This site on the bacterial enzyme S-adenosylmethionine tRNA ribosyltransferase posed a problem of mixed chemistry. Its largely helical surface combined nonpolar methionine, leucine and alanine side chains with charged arginines and polar threonines and glutamines. A binder had to cover the oily parts without leaving polar groups cut off from both water and hydrogen-bond partners.

Target sequence: MAAQNNDTRGSNRDVRTAIMQLLAARGPDKTICPSEAARRVRPDAWRPLLPIVREAAGQLAAAGTIVVQQGDRTVDVADARGPIRLALASGKSQQQNSQDEKPDP

Starting nanobody (VHH): QVQLVETGGGLVQTGGSLRLSCKASGRTDDLLAMGWFRQAPGKERDFVAKIHLYVGRTTYADSVKGRFTISRDNASNMVYLLMNNLKPEDTAVYYCAAVTLGNSPLLRASEVDYWGQGTQVTVSS

In silico complex, binder last:
Amino acid sequence: MAAQNNDTRGSNRDVRTAIMQLLAARGPDKTICPSEAARRVRPDAWRPLLPIVREAAGQLAAAGTIVVQQGDRTVDVADARGPIRLALASGKSQQQNSQDEKPDP
Amino acid sequence: QVQLVETGGGLVQTGGSLRLSCKASGRTDDLLAMGWFRQAPGKERDFVAKIHLYVGRTTYADSVKGRFTISRDNASNMVYLLMNNLKPEDTAVYYCAAVTLGNSPLLRASEVDYWGQGTQVTVSS
């Protein structure tokens, strides 16, 4: 049994790292499912990580790093019901040389 | 661990150009985004430009838009900053910065995982 009192931010960071490692290895035209990311982080007790994977996917999508898909459609993970797939956003339209994120100076 | 090494700084006249380079070495497959900050004497380190290493999106500070261009050579782990139409207010130490996969790609100074040692850019009147 995983220690529930551990920092959930640590699990979120590990899950974000796992998502990106899997997508980078698979390439821009491929997808992953949430269980793949969860299993990469904790193969022996991965199911409890699935909600954290969905939260991390939402954060990555909001940052424009990935898209969340059902079938061939990009969806908002907050509104999605049922199975989802994750993919690099680089396979979609990108803004180039425009400011859609402004770091705090 | 990752090391970032900047090159290309120097002295240039107003209206001139410089190209800064940042080479990332070590565990560079862990990097999500890279960018440039600058620090004038007595001031805080200010954001200049960033590039997302996976999606290629670039972002610039308002003060450098249209004059500076950030780019990446995917094969070499090099990130460049081409600085055109330089002005005396661009005088600063320029730092390469990077964040890792588990971090935000927003590249806020407080969230940077790796800093280079900096390279001086001096723009004379």
């Amino acid at each position: 049994m995983a220690a529930q009192n551990n920092d959930t931010r640590g699990s979120n960071r590990d899950v974000r790292t796992a998502i990106m490692q899997l997508l980078a290895a698979r390439g821009p035209d491929k997808t992953i499912c949430p269980s793949e990311a969860a299993r990469r982080v904790r193969p022996d007790a991965w199911r409890p990580l699935l909600p954290i994977v969905r939260e991390a996917a939402g954060q990555l999508a909001a940052a424009g790093t990935i898209v969340v898909q059902q079938g061939d459609r990009t969806v908002d993970v907050a509104d999605a019901r049922g199975p989802i797939r994750l993919a690099l956003a680089s396979g979609k339209s990108q803004q180039q040389n425009s400011q859609d994120e402004k770091p705090d100076p | 661990q990752v090391q970032l090494v900047e090159t290309g700084g120097g002295l240039v006249q107003t209206g001139g150009s410089l190209r800064l380079s940042c080479k990332a070495s070590g565990r560079t497959d862990d990097l999500l985004a890279m960018g440039w900050f600058r620090q004038a004497p007595g001031k805080e380190r200010d954001f200049v430009a960033k590039i997302h290493l996976y999606v290629g999106r670039t972002t610039y500070a308002d003060s450098v838009k249209g004059r500076f261009t950030i780019s990446r050579d995917n094969a070499s782990n090099m990130v460049y900053l081409l600085m055109n139409n330089l002005k005396p207010e661009d005088t600063a130490v320029y730092y390469c910065a990077a964040v890792t996969l588990g971090n935000s790609p927003l590249l806020r100074a407080s969230e940077v995982d790796y800093w280079g040692q900096g390279t001086q850019v001096t723009v004379s009147s």

Residues are numbered sequentially along each chain, not by an antibody scheme. In the nanobody's CDR2, His52 and Val55 met target Thr65, while Tyr54 lay against Met20, Ala24 and Leu88. Its CDR3 contacted target Arg13, Arg16, Thr17, Met20 and Ala63. All structures and binding outcomes here came from computation, not experiment. Each mutant was made from, and compared with, the best design up to that point, called the working design.

## Mutant 1: Y54F/G102S

Y54F/G102S was predicted to bind worse than the starting nanobody. Binder Tyr54 had covered a nonpolar patch, and the Gly102 backbone had hydrogen-bonded to target Arg16 and Thr17. The mutant could not be placed reliably, and neither substitution could be blamed individually.

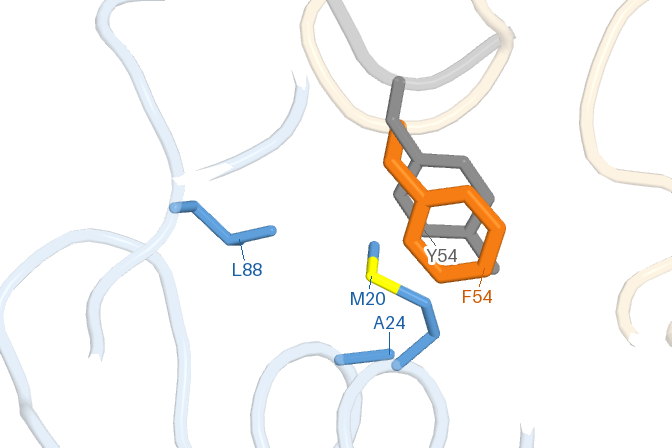
Y54F is shown with target Met20, Ala24 and Leu88, with the old side chain gray, the new one orange and target residues blue. Throughout, dashed lines are the polar contacts of just the one model drawn; a bond that most other predictions lack is treated as absent in the text.

## Mutant 2: G102S/P105N

G102S/P105N also reduced predicted binding. It removed the binder proline resting on target Ala63 and left the binding mode uncertain. Replacing both a flexible glycine and a rigid proline may have altered the shape of CDR3.

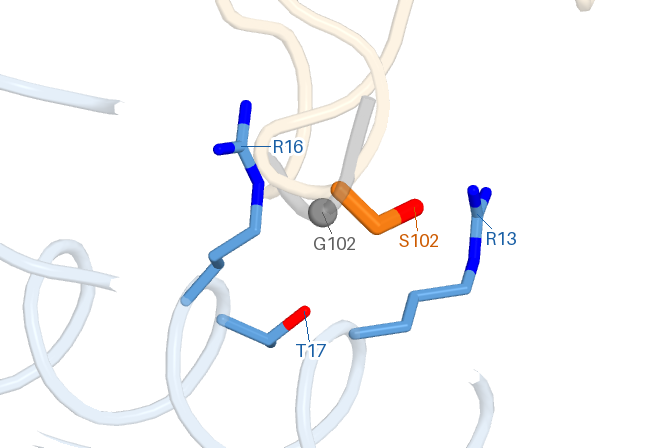
G102S is overlaid on the earlier pose, beside target Arg13, Arg16 and Thr17.

## Mutant 3: N103G

With N103G, the modelled interaction got stronger, and this mutant became the working design. The backbone of binder Asn103 had hydrogen-bonded to target Arg16, whereas Gly103 only grazed Arg13 and Arg16, and the nanobody shifted position. Losing a bond did not explain the gain, but glycine's flexibility may have let the loop settle more favorably.

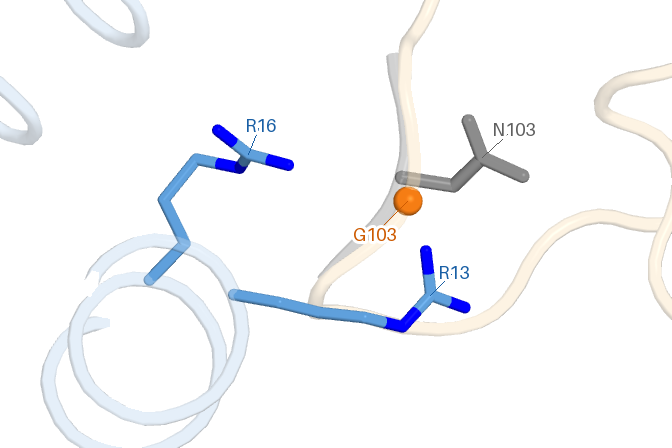
N103G is shown with target Arg13 and Arg16.

## Mutant 4: G102S

G102S alone was predicted to bind far worse. Binder Gly102 had held target Arg16 and Thr17 through its backbone, and with serine no dependable arrangement emerged. In this background, even a small side chain may have disturbed that close approach.

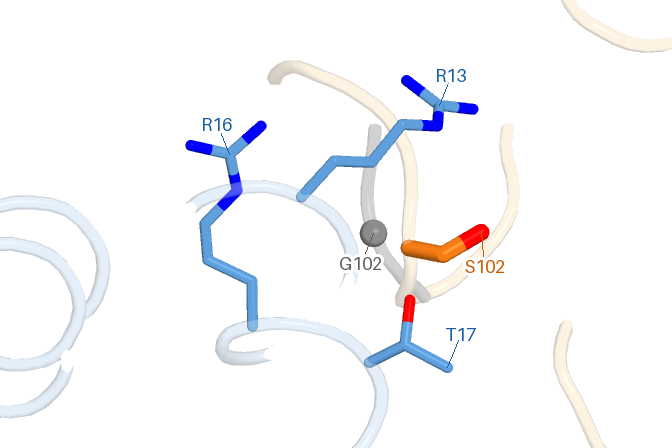
G102S is superimposed on the earlier pose, with target Arg13, Arg16 and Thr17.

## Mutant 5: P105K

P105K was expected to hurt badly. Binder Pro105 had sat against target Ala63, but the lysine mutant had no clear placement. A long, charged side chain was probably a poor substitute for a compact ring that restrained the loop and met a methyl group.

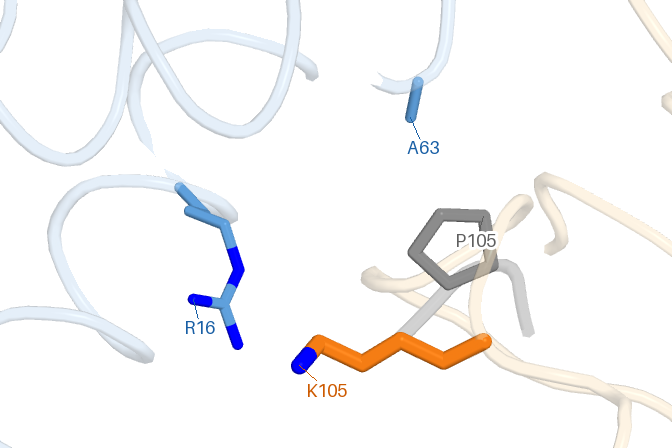
P105K is overlaid on the earlier pose, near target Arg16 and Ala63.

## Mutant 6: H52K

H52K made the nanobody much less likely to bind, by the model. Binder His52 had both pressed against and hydrogen-bonded to target Thr65, while the mutant's contacts were unresolved. Lysine can donate hydrogen bonds, but its reach and charge may not have suited this neutral partner.

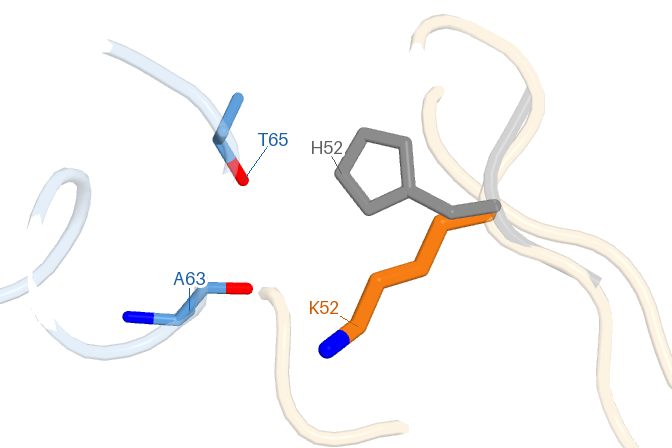
H52K is laid onto the earlier pose, beside target Ala63 and Thr65.

## Mutant 7: A33P/G103N

Predicted binding fell sharply with A33P/G103N, and no trustworthy complex emerged. Binder Ala33 had made no consistent target contact, though proline there could have distorted CDR1. Restoring Asn103 also undid the earlier gain near target Arg13 and Arg16, so the two effects could not be separated.

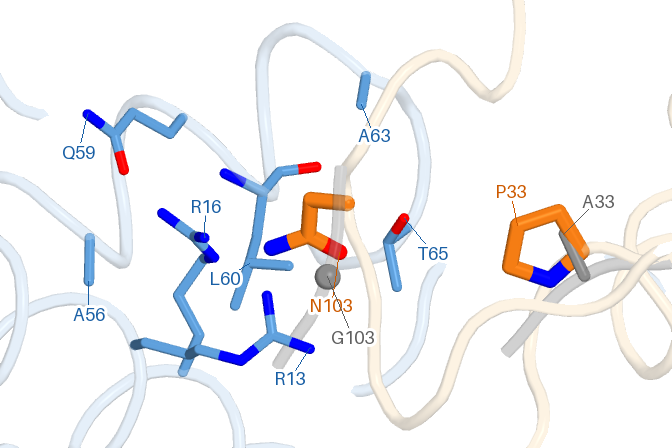
A33P/G103N is overlaid on the earlier pose, with target residues including Arg13, Arg16, Ala63 and Thr65.

## Mutant 8: L32F/G102L

The modelled interaction became far weaker with L32F/G102L. Binder Leu32 had leaned on target Met20, and Gly102 had bonded to Arg16 and Thr17. Added bulk at either position might have crowded the interface, but the mutant's placement was too uncertain to tell.

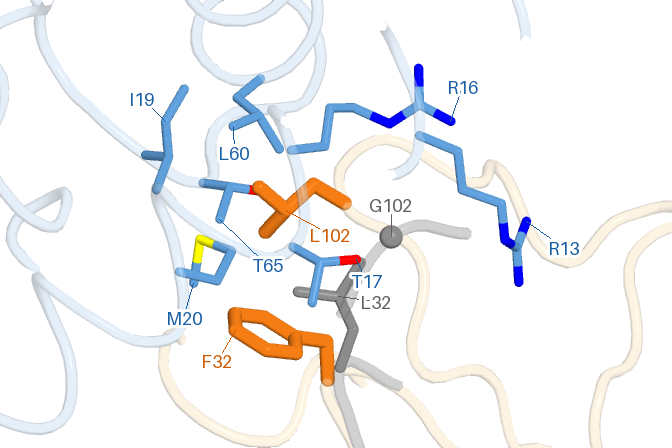
L32F/G102L is laid onto the earlier pose, with target residues including Arg16, Thr17 and Met20.

## Mutant 9: H52N/G56D

H52N/G56D improved predicted binding, and both substitutions were carried forward. Binder Asn52 kept the hydrogen bond to target Thr65 without histidine's packing, suggesting that a short, neutral amide sufficed where lysine had not. Binder position 56 made no lasting contact before or after. The contacts did not explain the gain, and neither substitution could take sole credit.

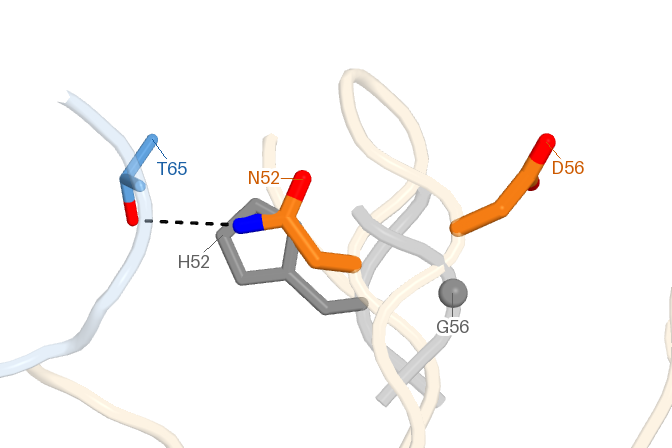
H52N/G56D is shown with target Thr65.

## Mutant 10: L32H/S104L

L32H/S104L was predicted to bind better and became the working design. Binder position 32 traded contact with target Met20 for packing and a hydrogen bond at Thr65. Where binder Ser104 had only brushed target Arg16, leucine lay against Arg16, Gln59 and Leu60. Arginine and glutamine have hydrocarbon stems, so leucine can pack against them despite their polar tips. Either substitution, or both, could have supplied the gain.

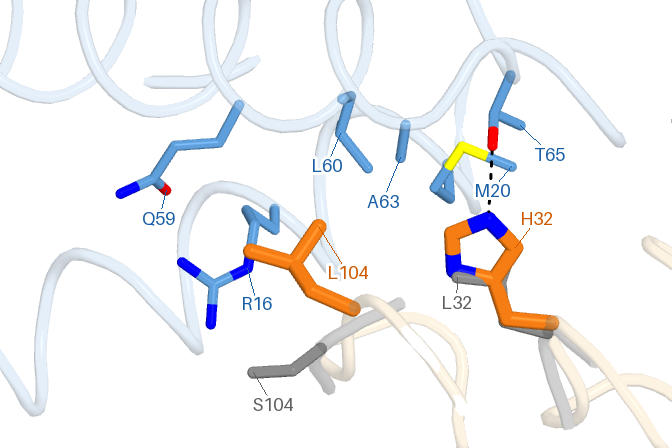
L32H/S104L is shown with target Arg16, Met20, Gln59, Leu60, Ala63 and Thr65.

## Mutant 11: G102S/L104D

G102S/L104D greatly reduced predicted binding, leaving no credible binding mode. Aspartate might have paired with target Arg16, but it lacked the nonpolar surface that binder Leu104 had offered Arg16, Gln59 and Leu60. Because G102S had already been damaging alone, the cost of aspartate remained unknown.

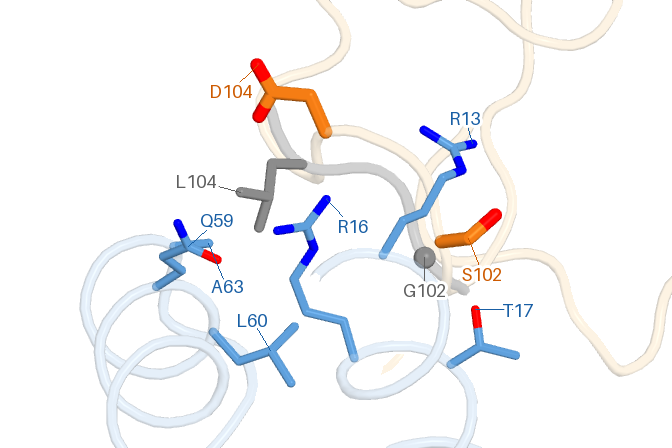
G102S/L104D is overlaid on the earlier pose, with target residues including Arg16, Thr17, Gln59 and Leu60.

## Mutant 12: G102S

By itself, G102S again left the nanobody far less likely to bind, by the model. The backbone bonds to target Arg16 and Thr17 gave way to an ill-defined complex even with binder Leu104 present. Serine alone could therefore have accounted for the preceding loss.

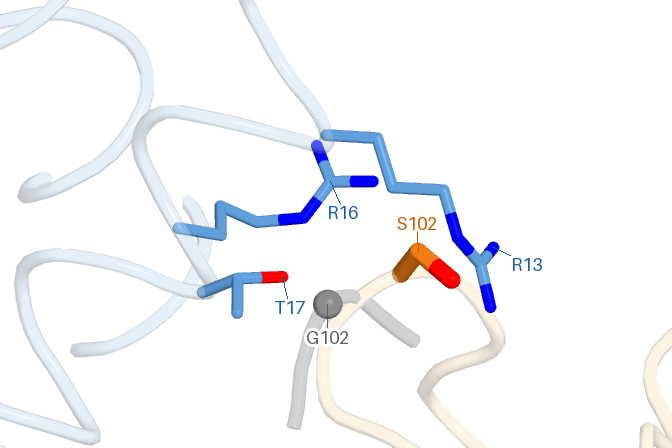
G102S is laid onto the earlier pose, near target Arg13, Arg16 and Thr17.

## Mutant 13: Y54F

Y54F was expected to help, and it joined the working design. Binder Phe54 kept tyrosine's contacts with target Met20, Ala24 and Leu88 and added one with Thr65. Removing the hydroxyl plausibly made the ring easier to bury on this mostly nonpolar patch. That cast suspicion on G102S in mutant 1, although the background differed.

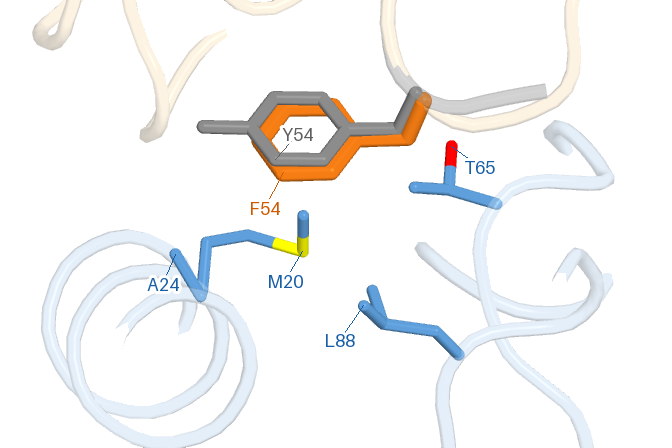
Y54F is shown with target Met20, Ala24, Thr65 and Leu88.

## Mutant 14: D56L/G102S

With D56L/G102S, the modelled interaction got much weaker. Binder Leu56, like aspartate, made no steady contact. Ser102 leaned on target Arg13 and kept the backbone bond to Arg16, but not to Thr17. The nanobody moved, losing its Thr100 hydrogen bond to target Arg13, its Phe54 contact with Thr65 and its Leu104 contact with Arg16.

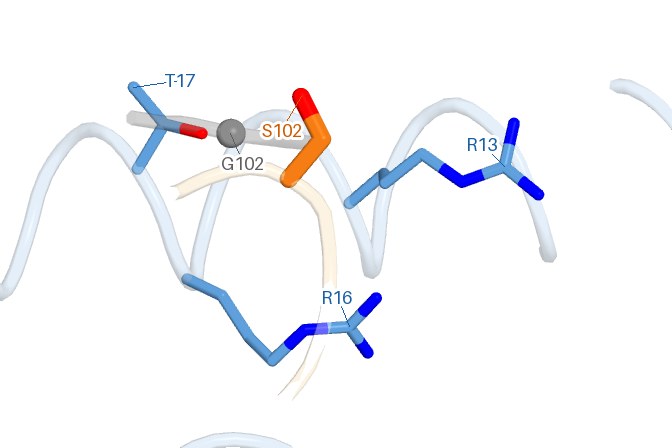
G102S is shown with target Arg13, Arg16 and Thr17.

## Mutant 15: G102S

This time G102S left predicted binding essentially unchanged, and it was not kept. Binder Ser102 retained both backbone bonds and rested on target Arg13. As the nanobody shifted, its Leu104 gained contact with target Leu60, while its Thr100 hydrogen bond and Asp113 salt bridge to Arg13 disappeared. Serine's cost thus appeared to depend on the surrounding sequence. The comparison also implicated D56L in the preceding loss, at least alongside Ser102, with no direct contact to explain it.

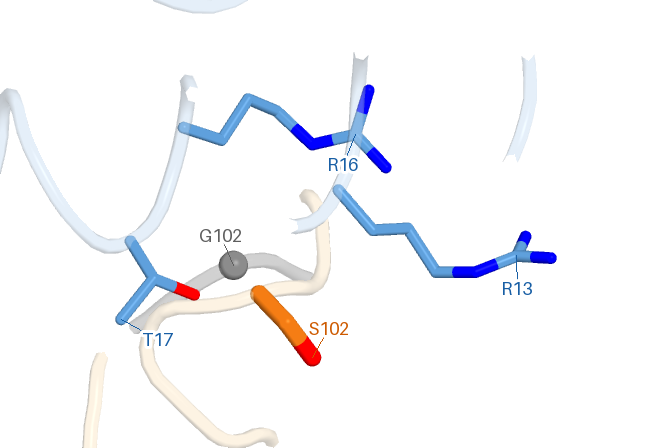
G102S appears beside target Arg13, Arg16 and Thr17.

## Mutant 16: R57S/T100S

R57S/T100S was predicted to bind about equally well, so the working design stood. Binder position 57 lost only glancing contacts with target Ala63 and Gly64. Binder Ser100 preserved the hydrogen bond to target Arg13, suggesting that threonine's methyl group mattered little.

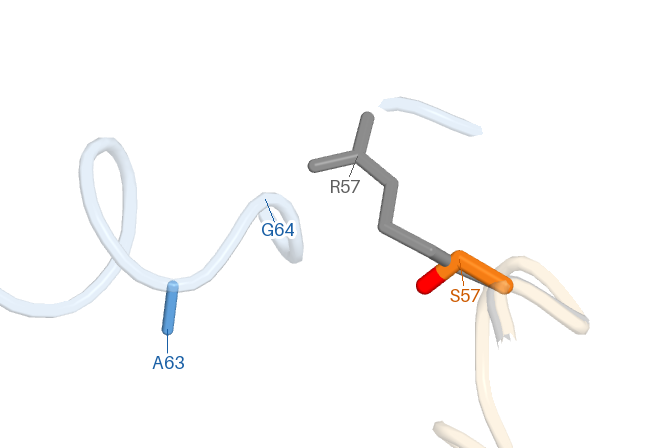
R57S is shown with target Ala63 and Gly64.

## What the predictions favored

The best design was mutant 13, carrying L32H/H52N/Y54F/G56D/N103G/S104L. It was predicted to bind far better than the starting nanobody, with a confidently modelled interface.

Final sequence: QVQLVETGGGLVQTGGSLRLSCKASGRTDDLHAMGWFRQAPGKERDFVAKINLFVDRTTYADSVKGRFTISRDNASNMVYLLMNNLKPEDTAVYYCAAVTLGGLPLLRASEVDYWGQGTQVTVSS

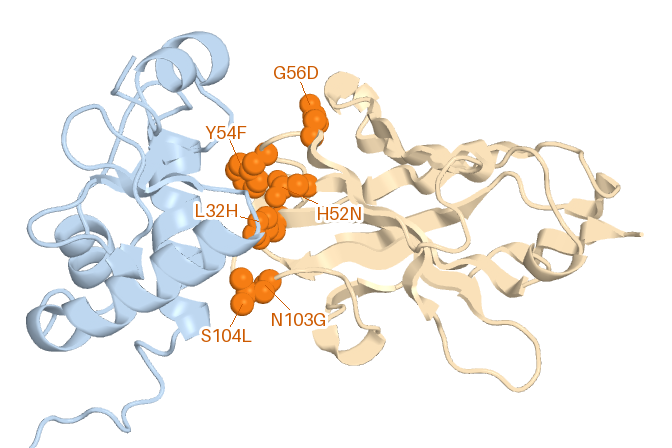
The final complex is shown with the target pale blue, the binder pale orange and side chains that differ from the start as orange spheres.

The predictions favored nonpolar cover from binder Phe54 over target Met20, Ala24 and Leu88, and from Leu101 over Thr17, Met20 and Gln21. Binder Val55 met target Ala89 and Ser90, Leu104 lay along Arg16 and Gln59, and Pro105 rested on Ala63. Polar partners completed the interface: binder His32 and Asn52 for target Thr65, and a small hydroxyl residue at binder position 100, plus acidic Asp113, for target Arg13. Of the retained substitutions, only N103G and Y54F were shown to improve predicted binding individually.

In the binder's CDR3, the model preferred glycine to asparagine at 103. Glycine was also safest at 102, where the backbone bonded to target Arg16 and Thr17 and serine was at best neutral. The predictions argued against lysine at binder positions 52 and 105 and, more tentatively, against replacing Asp56 with leucine.